# Varying a minibinder against an ABM domain-containing protein

Target, an ABM domain-containing protein: MSEIINLQATFIPNEGESFRVKLALDIAIEQVVEEAGCIQYEITEESNDKIVLTEQWASKEDLDAHSKGIAVQDLNESLSALLAEPVKLERS

Starting binder: ESEIFRRVYRKLKRISKDRFVIYLFLAAYKGDVSLIREIIRDYPLLRSREDELVEALKRARSLEEKADIILRFVREARQ

Structure prediction before any mutation:
Amino acid sequence: MSEIINLQATFIPNEGESFRVKLALDIAIEQVVEEAGCIQYEITEESNDKIVLTEQWASKEDLDAHSKGIAVQDLNESLSALLAEPVKLERS
Amino acid sequence: ESEIFRRVYRKLKRISKDRFVIYLFLAAYKGDVSLIREIIRDYPLLRSREDELVEALKRARSLEEKADIILRFVREARQ
């Protein structure tokens, strides 16, 4: 499987929490960019009420491994109680 | 550089459950003084020593030293 996978993750922070959501994402980015198959993992839209993380993965296998990895686990812990709604993942 | 960051980050997570310690470490890693001050202002424990902490972090010569400085300031503030 060698098809590139494109994703966008949309984060909607609770009022006053966008700063902390951004920090949590910055920490995750520093870890994820070194993962096997990571082509892109960066914030591409940032506003007072919405943050968009754009991802590119070399394969479905690499994305699956990422989704089970320690960086995602740490990120989810950091985001606990900071988001107004669940993270929205959109494959494109 | 990012390998050293991840090593120190994992060590910090093991030592401290305080998310602000990790946030300050990230800002210090980036060399972003404005971000460091913003984080300290949102962290009552260290707010009174903002200038002292900023100057110490600017003088630090390694990521390990930055982490040690942050941990020391938190420990001192809790005494």
């Amino acid at each position: 499987m060698s098809e590139i996978i494109n994703l966008q993750a949309t984060f909607i922070p609770n009022e006053g929490e966008s700063f902390r959501v951004k920090l949590a994402l910055d920490i995750a980015i520093e870890q994820v960019v070194e993962e096997a198959g990571c082509i892109q993992y960066e914030i591409t839209e940032e506003s007072n009420d919405k943050i968009v993380l754009t991802e590119q993965w070399a394969s479905k296998e690499d994305l699956d491994a990422h989704s089970k990895g320690i960086a995602v686990q740490d990120l989810n812990e950091s985001l606990s109680a900071l988001l107004a709604e669940p993270v929205k993942l959109e494959r494109s | 550089e990012s390998e050293i960051f991840r090593r120190v980050y994992r060590k910090l997570k093991r030592i401290s459950k305080d998310r602000f310690v990790i946030y300050l470490f990230l800002a210090a890693y980036k060399g972003d003084v404005s971000l460091i001050r913003e984080i300290i202002r949102d962290y009552p424990l260290l707010r009174s020593r903002e200038d002292e902490l900023v100057e110490a972090l600017k003088r630090a010569r390694s990521l390990e030293e930055k982490a040690d400085i942050i941990l020391r300031f938190v420990r001192e503030a809790r005494q």

All structures and changes in binding described here are computer predictions, not laboratory measurements.

## p.Arg6Lys

Arg6, in the binder's first helix, rests against target Gln31 and Glu34. With lysine here, computed binding goes down, and the starting binder remains the working design. The variant has no reliable pose, but the result suggests that positive charge alone cannot replace arginine's broad guanidinium group.

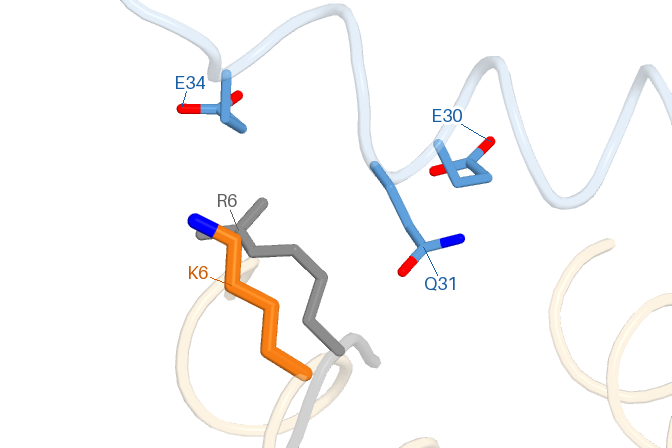
Close-up of p.Arg6Lys on the earlier pose, with the old side chain gray, the new one orange, and target Glu30, Gln31 and Glu34 blue. In every panel, a dashed line is a polar contact in that particular model; the text counts only contacts that most of the models share.

## p.Phe5Arg/p.Glu38Trp

Binder Phe5 lies against target Glu30, while Glu38, in the binder's third helix, grazes target Phe19. Predicted binding is reduced, and the pair is dropped. No dependable pose emerges, and either mutation could be responsible.

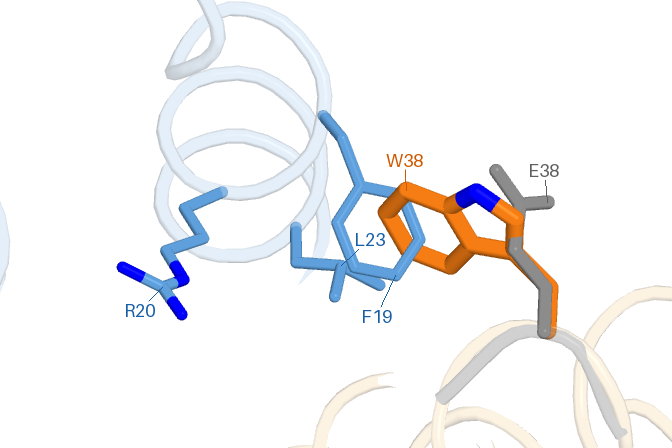
The p.Glu38Trp mutation on the earlier pose, beside target Phe19, Arg20 and Leu23.

## p.Glu1Ser/p.Arg19Asp

Binder Glu1 has no steady target contact. Arg19, in the binder's second helix, touches target Ser78 and hydrogen-bonds to the backbone there and at Glu77. Computed binding goes up sharply, making this the working design.

Neither new residue holds a steady contact. Elsewhere, binder Tyr9 gains packing against target Asp74, and binder Leu35 against target Phe19. Binder Lys30 loses both a salt bridge to target Asp26 and a repulsive approach to target Lys22. The gain may be indirect, and neither mutation can be credited alone.

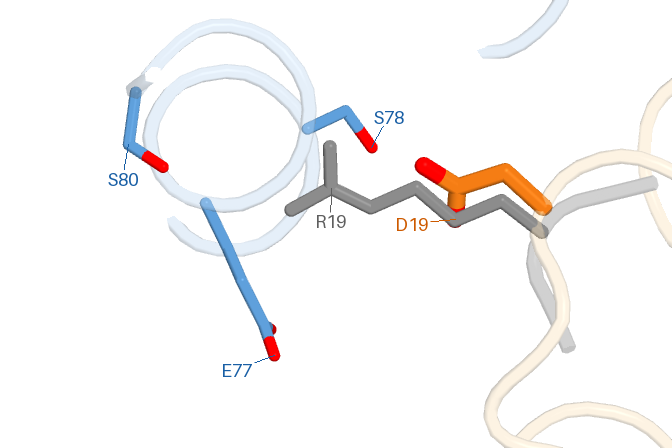
The p.Arg19Asp mutation with target Glu77, Ser78 and Ser80.

## p.Tyr23Met

Binder Tyr23, in the second helix, sits against target Leu23. Methionine greatly reduces predicted binding, so tyrosine stays. The variant cannot be placed with confidence; a flexible chain may be a poor substitute for the flat ring and its hydroxyl.

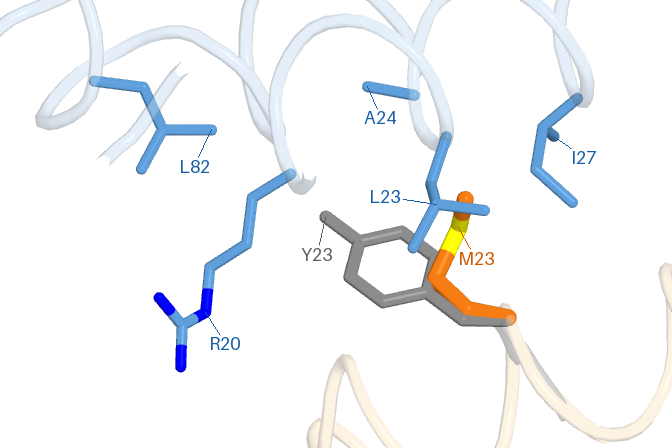
The p.Tyr23Met mutation on the earlier pose, near target Arg20, Leu23 and Ile27.

## p.Arg10Glu

In the working design, first-helix Arg10 touches target Ile70 and forms a salt bridge with target Asp74. Computed binding goes down when its charge is reversed, and arginine is kept. Glutamate finds no steady partner, and binder Ser2 loses its hydrogen bond to target Glu34. An acidic side chain probably fits poorly beside the target's aspartate.

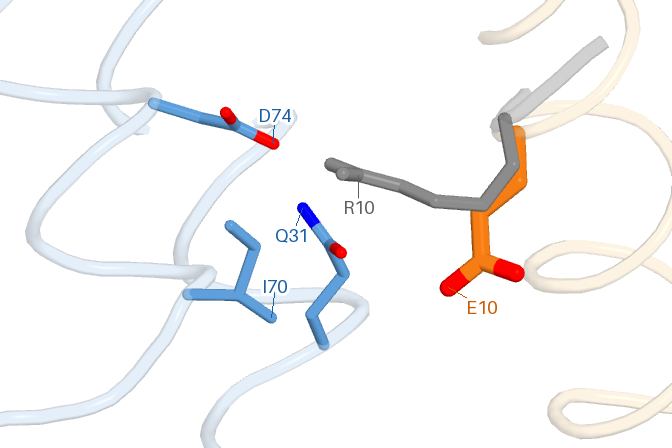
The p.Arg10Glu mutation with target Gln31, Ile70 and Asp74.

## p.Leu26Ala

Binder Leu26, in the second helix, nestles against target Asp26 and Ile27. Predicted binding is much reduced with alanine, which is set aside. The short side chain reaches only target Ile27, which gains contact with binder Phe5 but loses binder Ile22. The hydrogen bond from binder Ser2 also goes. Removing three carbons likely leaves this patch underfilled.

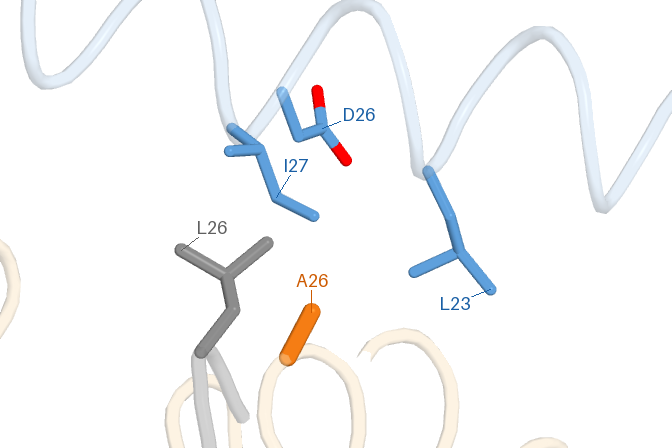
The p.Leu26Ala mutation with target Leu23, Asp26 and Ile27.

## p.Tyr29Phe

Binder Tyr29, in the second helix, leans on target Glu30 and hydrogen-bonds to it. Phenylalanine removes only the hydroxyl. Computed binding goes down steeply, and tyrosine is retained. With no trustworthy pose, the reason is uncertain, but a polar tip may suit this acidic surface better than a bare ring.

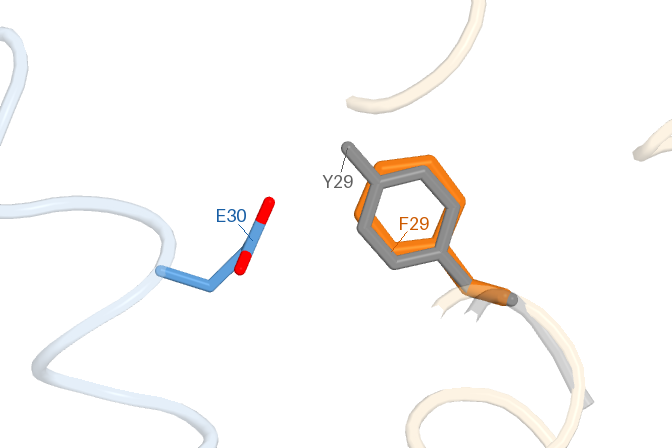
The p.Tyr29Phe mutation on the earlier pose, beside target Glu30.

## p.Phe20Tyr

Binder Phe20, in the second helix, makes no lasting contact with the target. Adding a hydroxyl improves predicted binding, and the mutation joins the working design. The new tyrosine hydrogen-bonds to target Arg20, a plausible source of the gain.

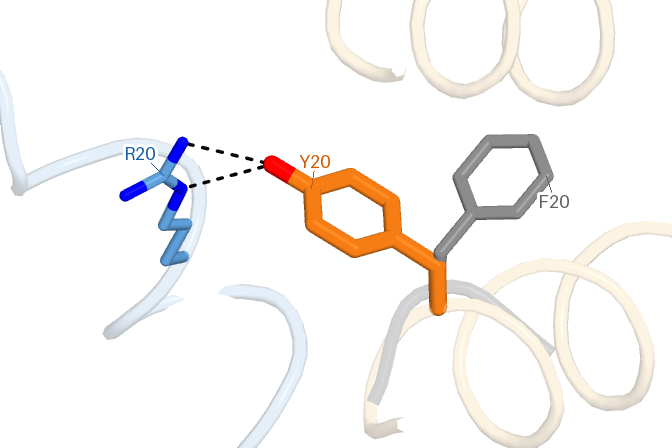
The p.Phe20Tyr mutation with target Arg20.

## p.Ile22Leu

Binder Ile22, in the second helix, presses against target Ile27. Computed binding goes up with leucine, which is carried forward.

Leucine only brushes target Ile27. Binder Lys13 gains packing against target Asp74, while binder Ser2 and Arg6 lose theirs against target Glu34. Binder Tyr29 also loses its hydrogen bond to target Glu30, so that bond appears dispensable. These contacts do not readily explain the improvement.

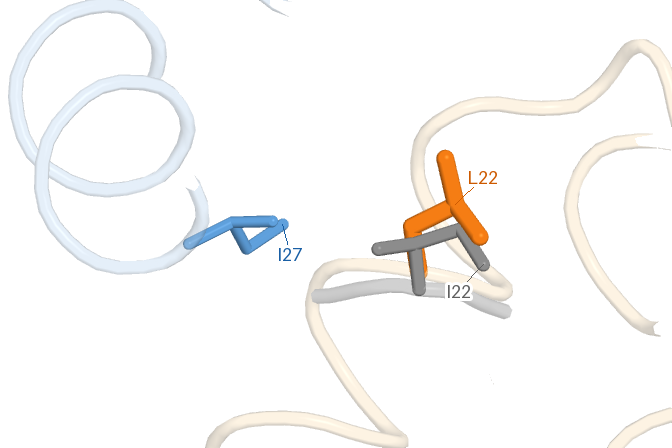
The p.Ile22Leu mutation with target Ile27.

## p.Glu38His

Binder Glu38 now rests against target Phe19. Predicted binding is improved by histidine, and this variant becomes the working design.

Histidine keeps the contact, and its ring may suit an aromatic neighbour better than a carboxylate does. Target Arg20 also changes partners: it packs against binder Tyr20 instead of hydrogen-bonding to it, gains a hydrogen bond with binder Tyr23, and loses its salt bridge to binder Asp42.

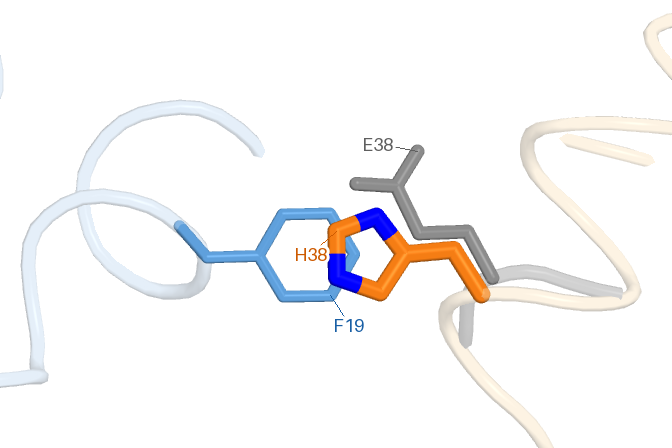
The p.Glu38His mutation with target Phe19.

## p.Asp19Tyr/p.Tyr20Arg

Binder Asp19 lightly touches target Arg20 and Ser78, and binder Tyr20 lies against that same arginine. Together the mutations send computed binding far down, and neither is kept. The pose is unresolved. Repulsion between the new arginine and the target's is plausible, though the added bulk at binder position 19 could also matter.

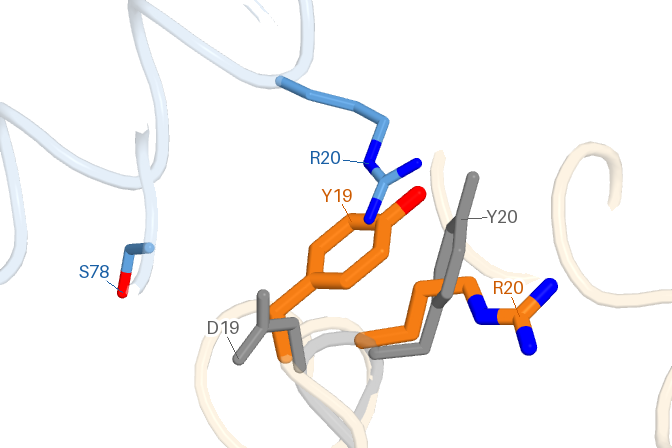
The p.Asp19Tyr/p.Tyr20Arg pair on the earlier pose, near target Arg20 and Ser78.

## p.Tyr29Arg

Binder Tyr29 still lies against target Glu30. Predicted binding is strongly reduced with arginine, so the working design stands. Arginine does form a salt bridge with that glutamate, and binder Ser2 regains contact with target Glu34, but binder Tyr23 loses its hydrogen bond to target Arg20. Taken with the phenylalanine result, this suggests that the position favors both a ring and a polar tip.

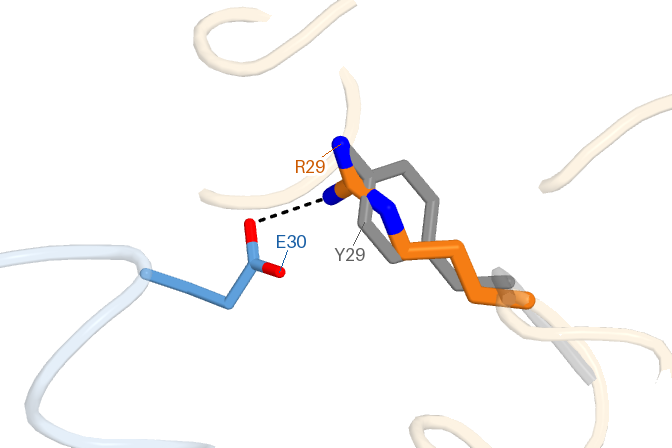
The p.Tyr29Arg mutation with target Glu30.

## p.Tyr9Arg/p.Tyr20Arg

Binder Tyr9, in the first helix, contacts target Ile27 and Gln31 and hydrogen-bonds to target Asp74, while binder Tyr20 rests on target Arg20. Computed binding goes down markedly, and both tyrosines stay.

The binder shifts on the target. Its Arg9 forms salt bridges with target Asp74 and Glu77 and a hydrogen bond with target Ser78, but its Arg20 hardly reaches the target's Arg20. The new polar links may not repay the lost aromatic packing, although the two mutations' effects cannot be separated.

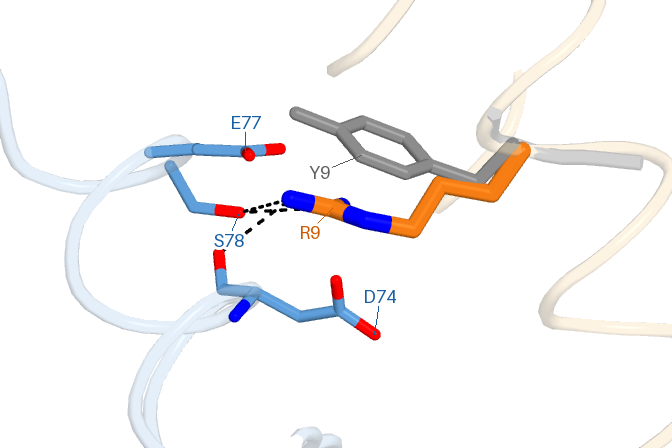
The p.Tyr9Arg mutation with target Asp74, Glu77 and Ser78, the old binder overlaid on the new pose.

## p.Lys13Arg

Binder Lys13, in the first helix, touches target Asp74 and forms a salt bridge with target Glu77. Predicted binding is essentially unchanged, and lysine remains. Arginine keeps these contacts, adding a salt bridge and a backbone hydrogen bond to target Asp74 and a hydrogen bond to target Ser78. Either positive side chain seems sufficient, since the extra contacts bring no evident benefit.

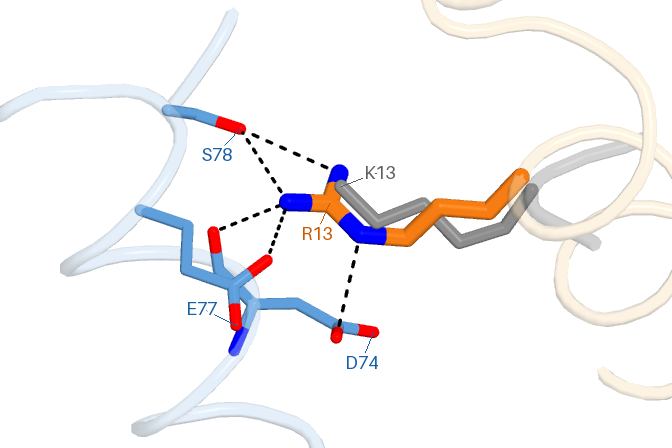
The p.Lys13Arg mutation with target Asp74, Glu77 and Ser78.

## p.Leu26Lys

Binder Leu26 contacts both the acidic Asp26 and the nonpolar Ile27 of the target. With lysine, computed binding goes down a long way, and the variant is discarded. No convincing pose is found. The cost of burying a charge beside the isoleucine may outweigh any attraction to the aspartate.

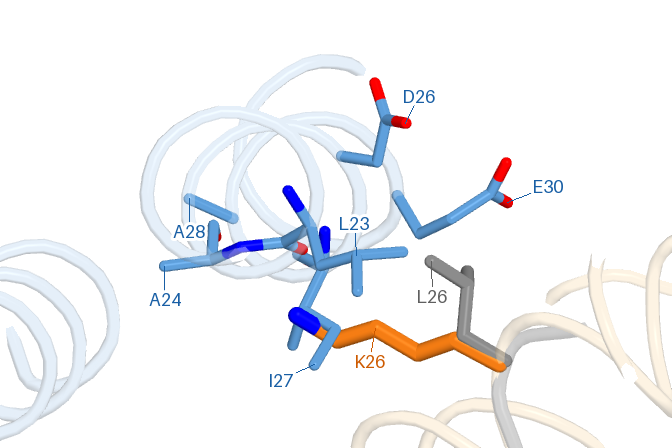
The p.Leu26Lys mutation on the earlier pose, near target Leu23, Asp26, Ile27 and Glu30.

## p.His38Met

Binder His38 sits against target Phe19. Methionine reduces predicted binding, so histidine stays. The contact survives, but target Arg20 returns to its earlier bonds with binder Tyr20 and Asp42 and loses the one with binder Tyr23. Histidine may outdo both methionine and glutamate through its ring or through the arrangement it favors around that arginine.

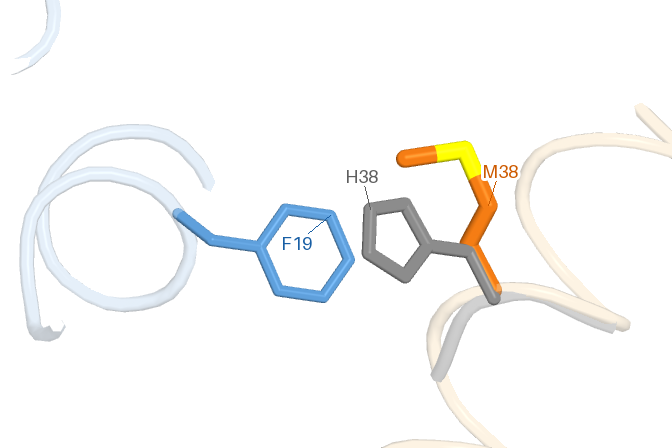
The p.His38Met mutation with target Phe19.

## p.Tyr23Trp

Binder Tyr23 now lies against target Arg20 and Leu23 and hydrogen-bonds to the arginine. Predicted binding is greatly reduced, and tryptophan is not adopted. The larger ring touches both residues but lacks the hydrogen bond, while binder Lys13 and Tyr20 lose packing contacts. Since methionine also fares poorly, tyrosine's shape and hydroxyl may both matter.

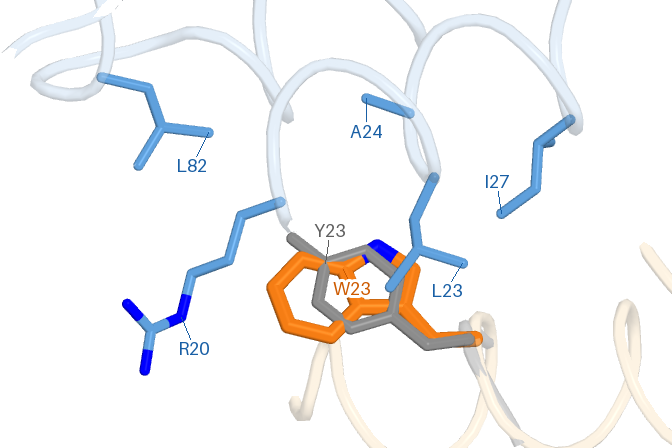
The p.Tyr23Trp mutation with target Arg20, Leu23 and Ile27.

## p.Leu26Met

This mutation puts an unbranched side chain where binder Leu26 meets target Asp26 and Ile27. Computed binding goes down heavily, leaving leucine in place. Methionine keeps both contacts and adds target Leu23, but target Arg20 loses its packing with binder Tyr20 and its hydrogen bond with binder Tyr23. New hydrogen bonds to target Arg20 and Glu30 apparently do not compensate. All three replacements here point to a preference for leucine's branched, nonpolar shape.

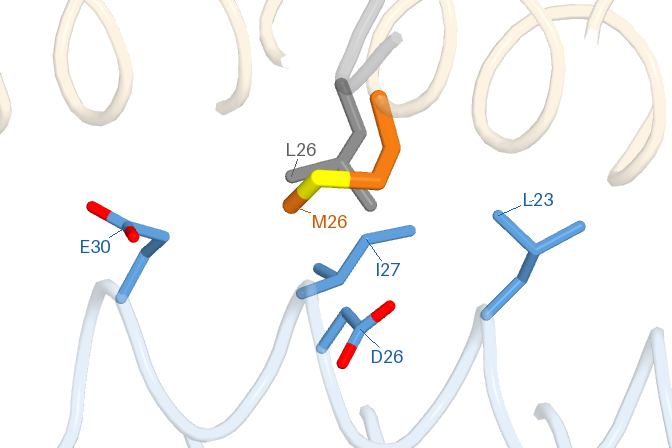
The p.Leu26Met mutation with target Leu23, Asp26, Ile27 and Glu30.

## What the predictions favor

The best design overall carries p.Glu1Ser/p.Arg19Asp/p.Phe20Tyr/p.Ile22Leu/p.Glu38His. Its predicted binding is greatly improved over the start, and its interface is modelled with confidence.

Final binder: SSEIFRRVYRKLKRISKDDYVLYLFLAAYKGDVSLIRHIIRDYPLLRSREDELVEALKRARSLEEKADIILRFVREARQ

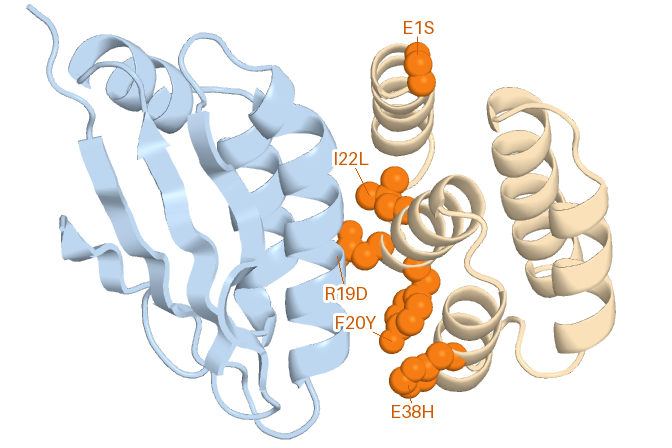
The final complex, with the target pale blue, the binder pale orange and side chains that differ from the start as orange spheres.

The predictions favor closely fitted packing along the target's helical surface from Phe19 to Glu34. On the binder's second helix, that means Tyr23 against target Arg20 and Leu23, Leu26 against target Asp26 and Ile27, and Tyr29 against target Glu30. Every replacement tried at these three positions sharply reduces computed binding. Binder Tyr20 and His38 supply favored rings beside target Arg20 and Phe19 respectively, while the binder's nonpolar Leu35 and Ile39 cover target Phe19 and Leu23.

On the binder's first helix, Phe5 and Tyr9 provide aromatic packing, and positive side chains suit the target's acidic Glu34, Asp74 and Glu77: arginine at binder positions 6 and 10, and lysine or arginine at 13. Binder Leu22 and the Ser1/Asp19 pair are also favored, despite little direct contact.

The predictions argue against shrinking or charging binder Leu26, making binder position 10 acidic, or trading interface tyrosines for arginines. On this surface, an added salt bridge appears to be worth less than a side chain that fits.